# Tuning an antibody Fv against an NTF2 family protein

The binder covers a patch made of the target's proline-rich N-terminal loop, the helix that follows it and a neighboring stretch of strand. The target is a nuclear transport factor 2 family protein from Streptomycetaceae, possibly just one domain of it.

Target sequence: MPPPGSGPAADPLIQQALDQASTRDLPADEEQRLLDLGRTAWLGETAGYSQVRIQAATARRDNTPAVDPHAQHPLRAVVRLVWAGADPAGTFLDGRTATVTFAQNGDRSWTRIS

Starting Fv: VH: QVQLKESGPGLVAPSQSLSITCTVSGFSLTQYAVNWVRQPPGKGLEWLGMILYAGLTLYNSALKSRLSISKDNSKSQVFLKMNSLHTDDTARYYCARLSNGAFDYWGQGTTLTVSS VL: DIQMTQSPASLSASVGETVTITCRASGNIKNILAWYQQKQGKSPQLLVYYADKLADGVPSRFSGSGSGTQYSLKINSLQPEDFGSYYCQHSLRAPFTFGGGTKLEIK

Binder residues are marked VH or VL and numbered sequentially along each chain, not by an antibody scheme. All structures and effects come from a model's prediction of the interface, and none is measured. Each mutant is built on the running best and compared with it.

## CDR-H2 and the CDR3 loops

As a result of VH p.Thr57Tyr and VH p.Asn100Asp together, predicted affinity is gained. VH position 57 only grazes target Ala17, before and after. VH Asn100 skims target Pro3 and Pro4, whereas Asp100 forms a main-chain hydrogen bond with target Ser6. VH Gln31 also gains a main-chain bond to target Ser6 and packs against target Leu93, while VH Tyr32 bonds to the backbone of target Gly5. A better-anchored N-terminal loop may be the reason, though neither substitution can be credited alone. Both carry forward.

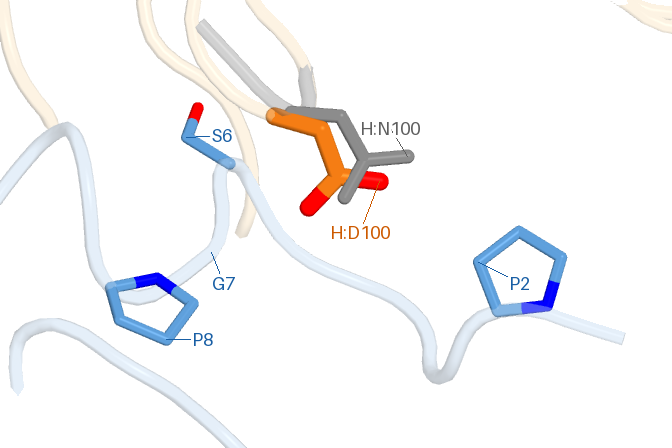
VH p.Asn100Asp near target Pro2, Ser6, Gly7 and Pro8, with the old binder laid onto the new pose, the old side chain gray, the new one orange and target residues blue. These views use one predicted model apiece and draw its polar contacts as dashes; the description keeps to bonds found in a majority of the models.

Looking at VH p.Leu58Phe with VH p.Asp100Gly, the predicted verdict is strongly unfavorable. In the running best, VH Leu58 lies against target Leu13, Gln16 and Ala17, and VH Asp100 bonds to target Ser6. The mutant cannot be placed reliably, so its contacts are unknown. A ring might crowd the helix, or glycine might loosen CDR-H3. Both are dropped.

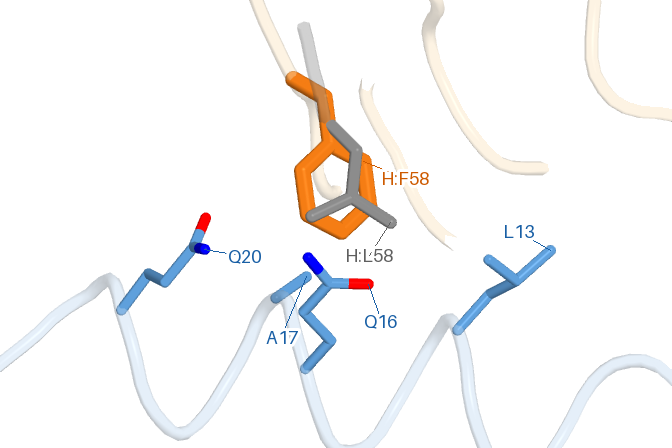
VH p.Leu58Phe beside target Leu13, Gln16, Ala17 and Gln20.

Scoring VH p.Gly55Asn suggests essentially unchanged binding. Neither residue touches the target consistently. VH Tyr53 loses a hydrogen bond to target Gln55, and VH Ala54 leaves target Val82, apparently at little cost. VH Gly55 stays.

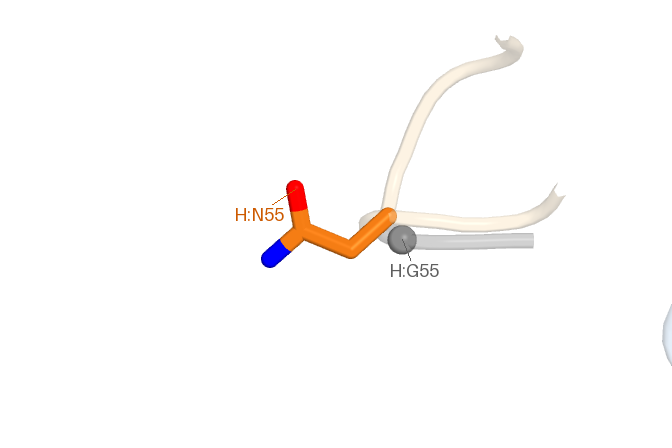
VH p.Gly55Asn, with no target residue close enough to draw.

With VH p.Asp100Val and VL p.Ala94Tyr, much predicted affinity is lost. The original residues both bond through their backbones, VH Asp100 to target Ser6 and VL Ala94 to target Gln16. No trustworthy pose emerges for the mutant. Branching or bulk could disturb those bonds, but the blame cannot be assigned, and neither substitution is kept.

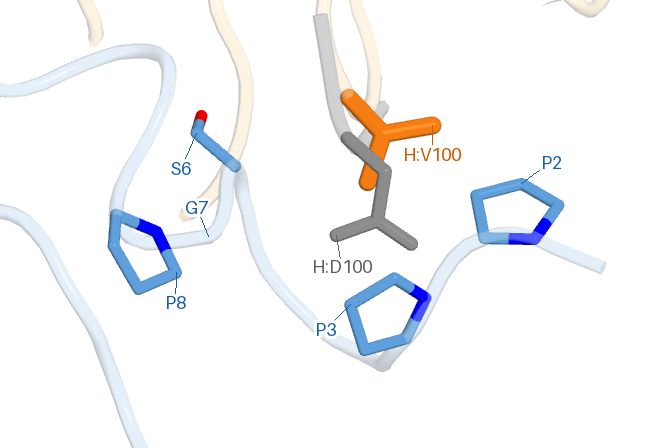
VH p.Asp100Val near target Pro2, Pro3, Ser6, Gly7 and Pro8.

## Around target Ser6 and Gln16

For VH p.Ala33Ile, the computed verdict is favorable. Isoleucine retains alanine's backbone hydrogen bond to target Ser6 and adds packing against that residue, plausibly filling space a methyl group leaves empty. The gain comes even though VH Leu98 stops packing against target Ser6, VH Tyr53 loses target Gln55 and VH Ala54 loses target Val82. This mutant becomes the running best.

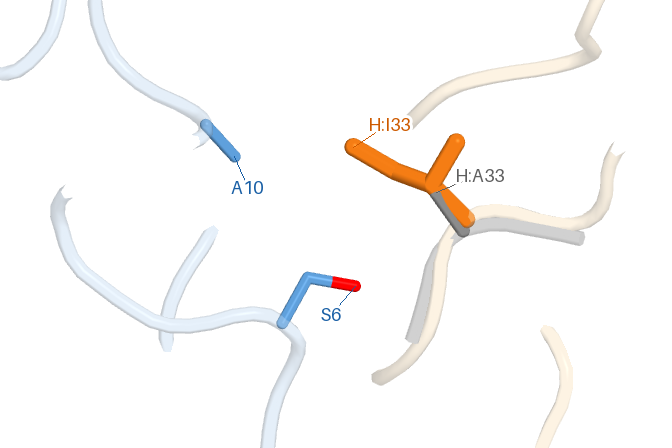
VH p.Ala33Ile beside target Ser6 and Ala10.

Scoring VH p.Gly101Ala with VL p.Ala94Leu suggests much poorer binding. VH position 101 just brushes target Ala9 either way. VL Leu94 keeps the backbone bond to target Gln16 and adds packing against it and target Leu13. However, VH Leu52 and Leu58 both lose target Leu13, and VH Ile33 no longer packs against target Ser6. The new leucine may displace existing contacts, or CDR-H3 may need glycine's flexibility. The pair is discarded.

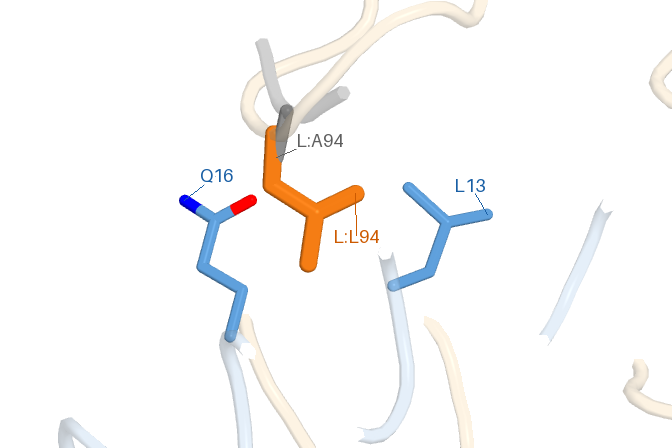
VL p.Ala94Leu beside target Leu13 and Gln16.

As a result of VH p.Gln31Asn, predicted affinity is neither gained nor lost. The shorter amide gives up packing against target Pro4 and Leu93 but preserves the main-chain bond to target Ser6, so that packing seems dispensable. VH Gln31 remains.

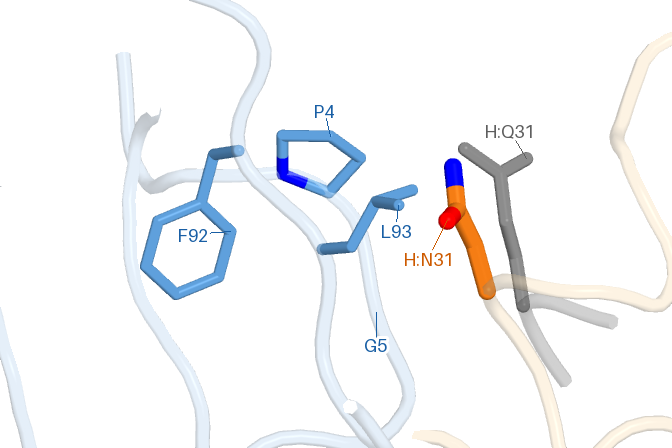
VH p.Gln31Asn near target Pro4, Gly5, Phe92 and Leu93.

## The VH loops along strand, helix and N-terminus

Looking at VH p.Tyr53Glu, the predicted verdict is unfavorable. Tyrosine spans helix and strand, touching target Ile14, Asp94 and Gly95. Glutamate reaches only target Gly95, and VH Leu52 also slips off target Leu13. Losing the broad ring probably hurts, as may putting a negative charge near target Asp94. The tyrosine stays.

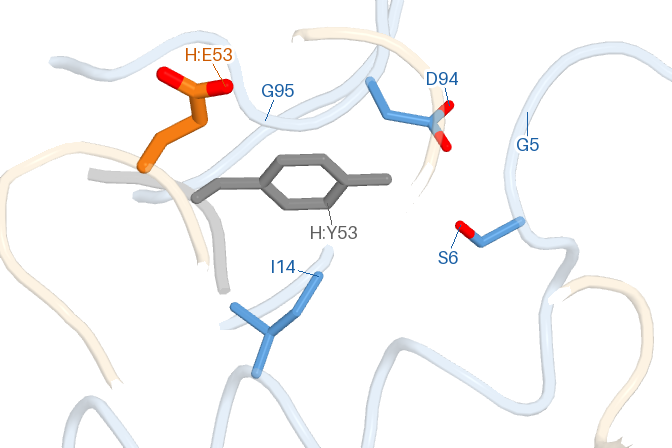
VH p.Tyr53Glu among target Gly5, Ser6, Ile14, Asp94 and Gly95.

Scoring VH p.Gly55Asn again, now with VH Ile33 present, suggests about the same binding. The position still has no stable contact with the target, which fits its indifference to this swap. The running best is unchanged.

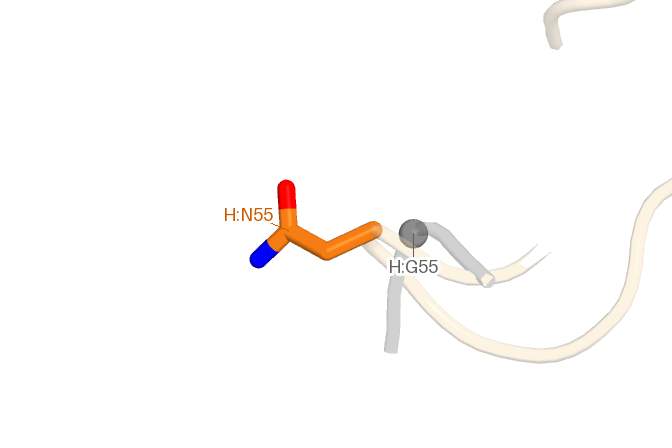
VH p.Gly55Asn, again with no target residue within drawing range.

Following VH p.Ile33Phe and VH p.Leu56Ala, predicted affinity falls sharply. VH Phe33 keeps the bond and packing at target Ser6 and extends to target Ala10 and Ile14, while VH Tyr53 picks up target Val82. But VH Ala56 gives up leucine's hold on target Ala17 and Leu18, and VH Leu52 and Leu58 lose target Leu13. The ring may push the helix away, the shortened side chain may leave a gap, or both. Neither is retained.

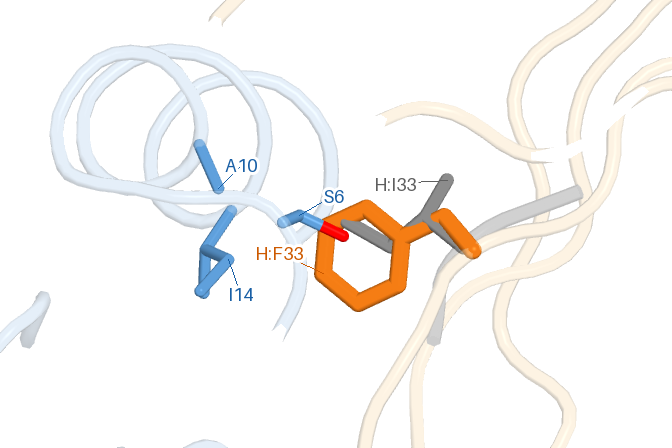
VH p.Ile33Phe beside target Ser6, Ala10 and Ile14.

For VH p.Ser99Ala, the modelled verdict is neutral. Both residues make only glancing contact with target Gly5 and Ser6, so the hydroxyl appears to contribute little. VH Ser99 is kept.

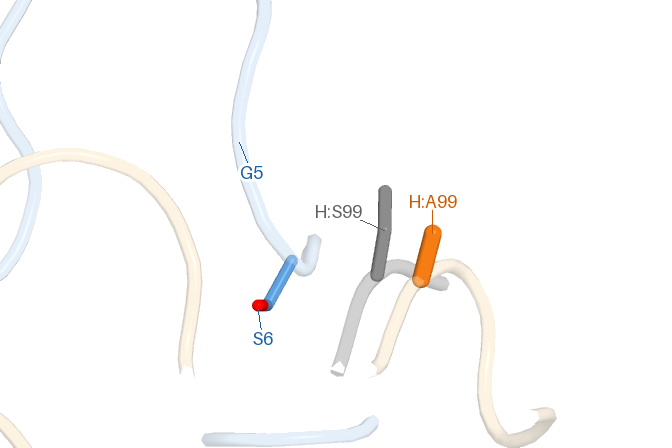
VH p.Ser99Ala near target Gly5 and Ser6.

Scoring VH p.Leu56Glu suggests poorer binding. Leucine rests against target Ala17 and Leu18, whereas glutamate hardly reaches target Ala17. This nonpolar stretch of helix likely prefers a hydrocarbon partner to a carboxylate that needs water around it. That also fits the earlier mutant containing VH Ala56, and the leucine stays.

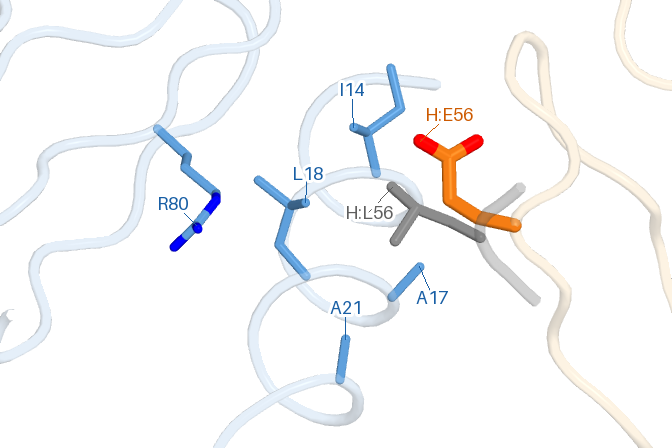
VH p.Leu56Glu near target Ile14, Ala17, Leu18, Ala21 and Arg80.

As a result of VH p.Tyr32Leu, predicted affinity is lost. Tyrosine lies along target Pro4, Gly5 and Ser6 and hydrogen-bonds to the backbone of target Gly5. Leucine still touches the latter two, but it misses the proline and has no hydroxyl for the bond. VH Ile33 also loses its packing against target Ser6. The loop seems to benefit from both the ring and its polar tip, and VH Tyr32 is retained.

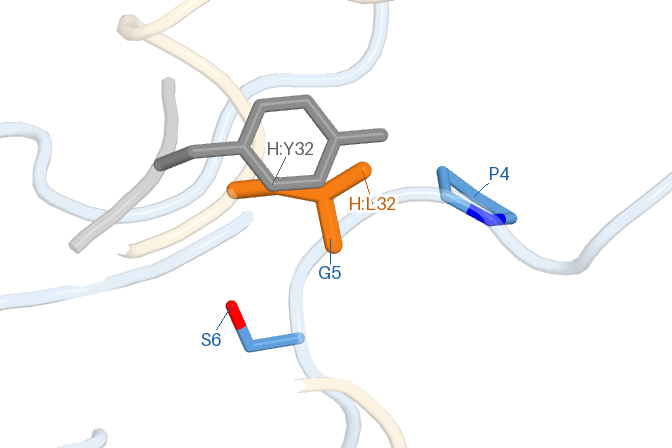
VH p.Tyr32Leu beside target Pro4, Gly5 and Ser6.

## Target Leu13 and the loop before the helix

Looking at VL p.Phe96Leu, the predicted verdict is favorable. Phenylalanine packs against target Leu13, while leucine only just reaches it, so the contacts do not explain the gain. A smaller side chain might let the helix settle more comfortably, but that is conjecture. This mutant is the new running best.

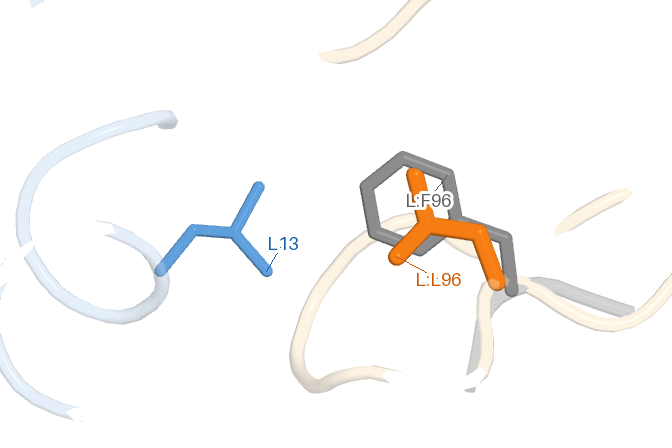
VL p.Phe96Leu beside target Leu13.

Scoring VH p.Ile33Asn suggests weaker binding. Asparagine hydrogen-bonds to target Ser6 but lacks isoleucine's packing. VH Gln31 and Leu98 lose their backbone bonds to that serine, and VH Leu52 loses target Leu13. New contacts from VH Tyr32, VH Tyr53 and VL Leu92, to target Pro4, Gln55 and Pro12 respectively, do not compensate. A polar side chain here may disrupt the network around the serine, so VH Ile33 stays.

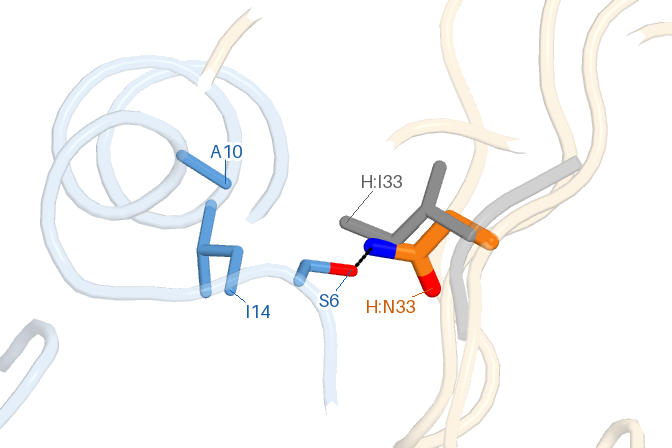
VH p.Ile33Asn beside target Ser6, Ala10 and Ile14.

With VH p.Asp100Asn and VL p.Ala94Gly, predicted affinity is neither gained nor lost. Their backbone bonds to target Ser6 and Gln16, respectively, both survive, and VH Tyr32 gains packing against target Ser6. Aspartate's charge therefore looks unnecessary in this background, another reason not to credit it alone for the first mutant's gain. The pair is not adopted.

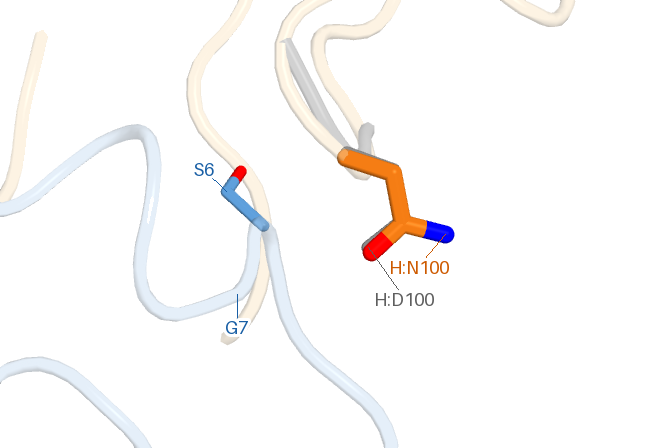
VH p.Asp100Asn near target Ser6 and Gly7.

For VH p.Leu52Gly with VL p.Leu92Ile, the computed verdict is neutral. Glycine gives up all of VH Leu52's packing against target Leu13, Ile14 and Ala17, while VL position 92 still just skims target Pro12 and Leu13. Neighbors may make up the difference, since VH Ile33 now reaches target Ile14, VL Leu96 packs against target Leu13 and VH Tyr32 against target Ser6. The running best stands.

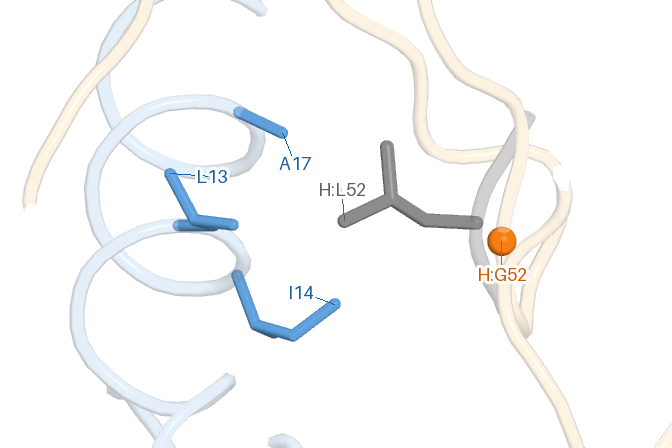
VH p.Leu52Gly beside target Leu13, Ile14 and Ala17.

## The interface as a whole

The overall best carries VH p.Ala33Ile, VH p.Thr57Tyr, VH p.Asn100Asp and VL p.Phe96Leu. It is predicted to bind far better than the starting Fv, and its interface is modelled with confidence.

Final Fv: VH: QVQLKESGPGLVAPSQSLSITCTVSGFSLTQYIVNWVRQPPGKGLEWLGMILYAGLYLYNSALKSRLSISKDNSKSQVFLKMNSLHTDDTARYYCARLSDGAFDYWGQGTTLTVSS VL: DIQMTQSPASLSASVGETVTITCRASGNIKNILAWYQQKQGKSPQLLVYYADKLADGVPSRFSGSGSGTQYSLKINSLQPEDFGSYYCQHSLRAPLTFGGGTKLEIK

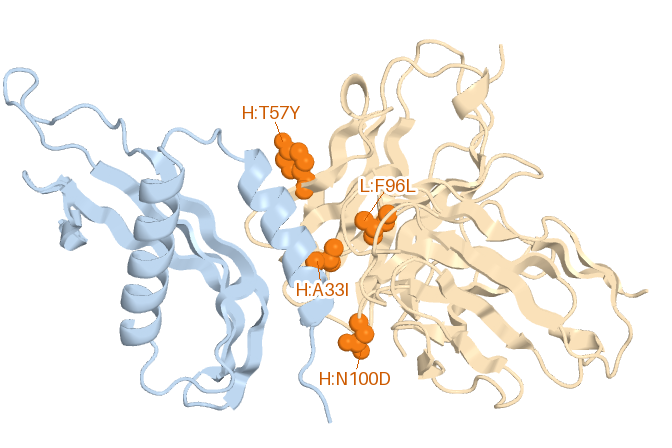
The whole final complex, with the target pale blue, the binder pale orange and side chains that differ from the start as orange spheres.

At the N-terminal loop, the predictions favor a binder that surrounds target Ser6 with backbone hydrogen bonds, here from VH positions 31, 33, 98 and 100. They prefer tyrosine at VH 32, bonding to target Gly5, and a medium-sized hydrophobic residue at VH 33, where isoleucine beats alanine and asparagine. Aspartate and asparagine both appear acceptable at VH 100.

Along the helix, they favor aliphatic packing: VH Leu56 against target Ala17 and Leu18, VH Leu58 against target Leu13, Gln16 and Ala17, and leucine over phenylalanine at VL 96. VH Tyr53 bridges target Ile14 to the strand at Asp94 and Gly95, and a small residue at VL 94 supplies a backbone bond to target Gln16. VH 31, 55 and 99 tolerate the modest swaps tried, and VH Leu52 may be expendable when neighbors cover for it.

The predictions argue against glutamate at VH 53 or 56. They also suggest caution with extra bulk at VH 58, VH 101 or VL 94, a ring at VH 33, and glycine or valine at VH 100, although each of these appears only alongside another substitution.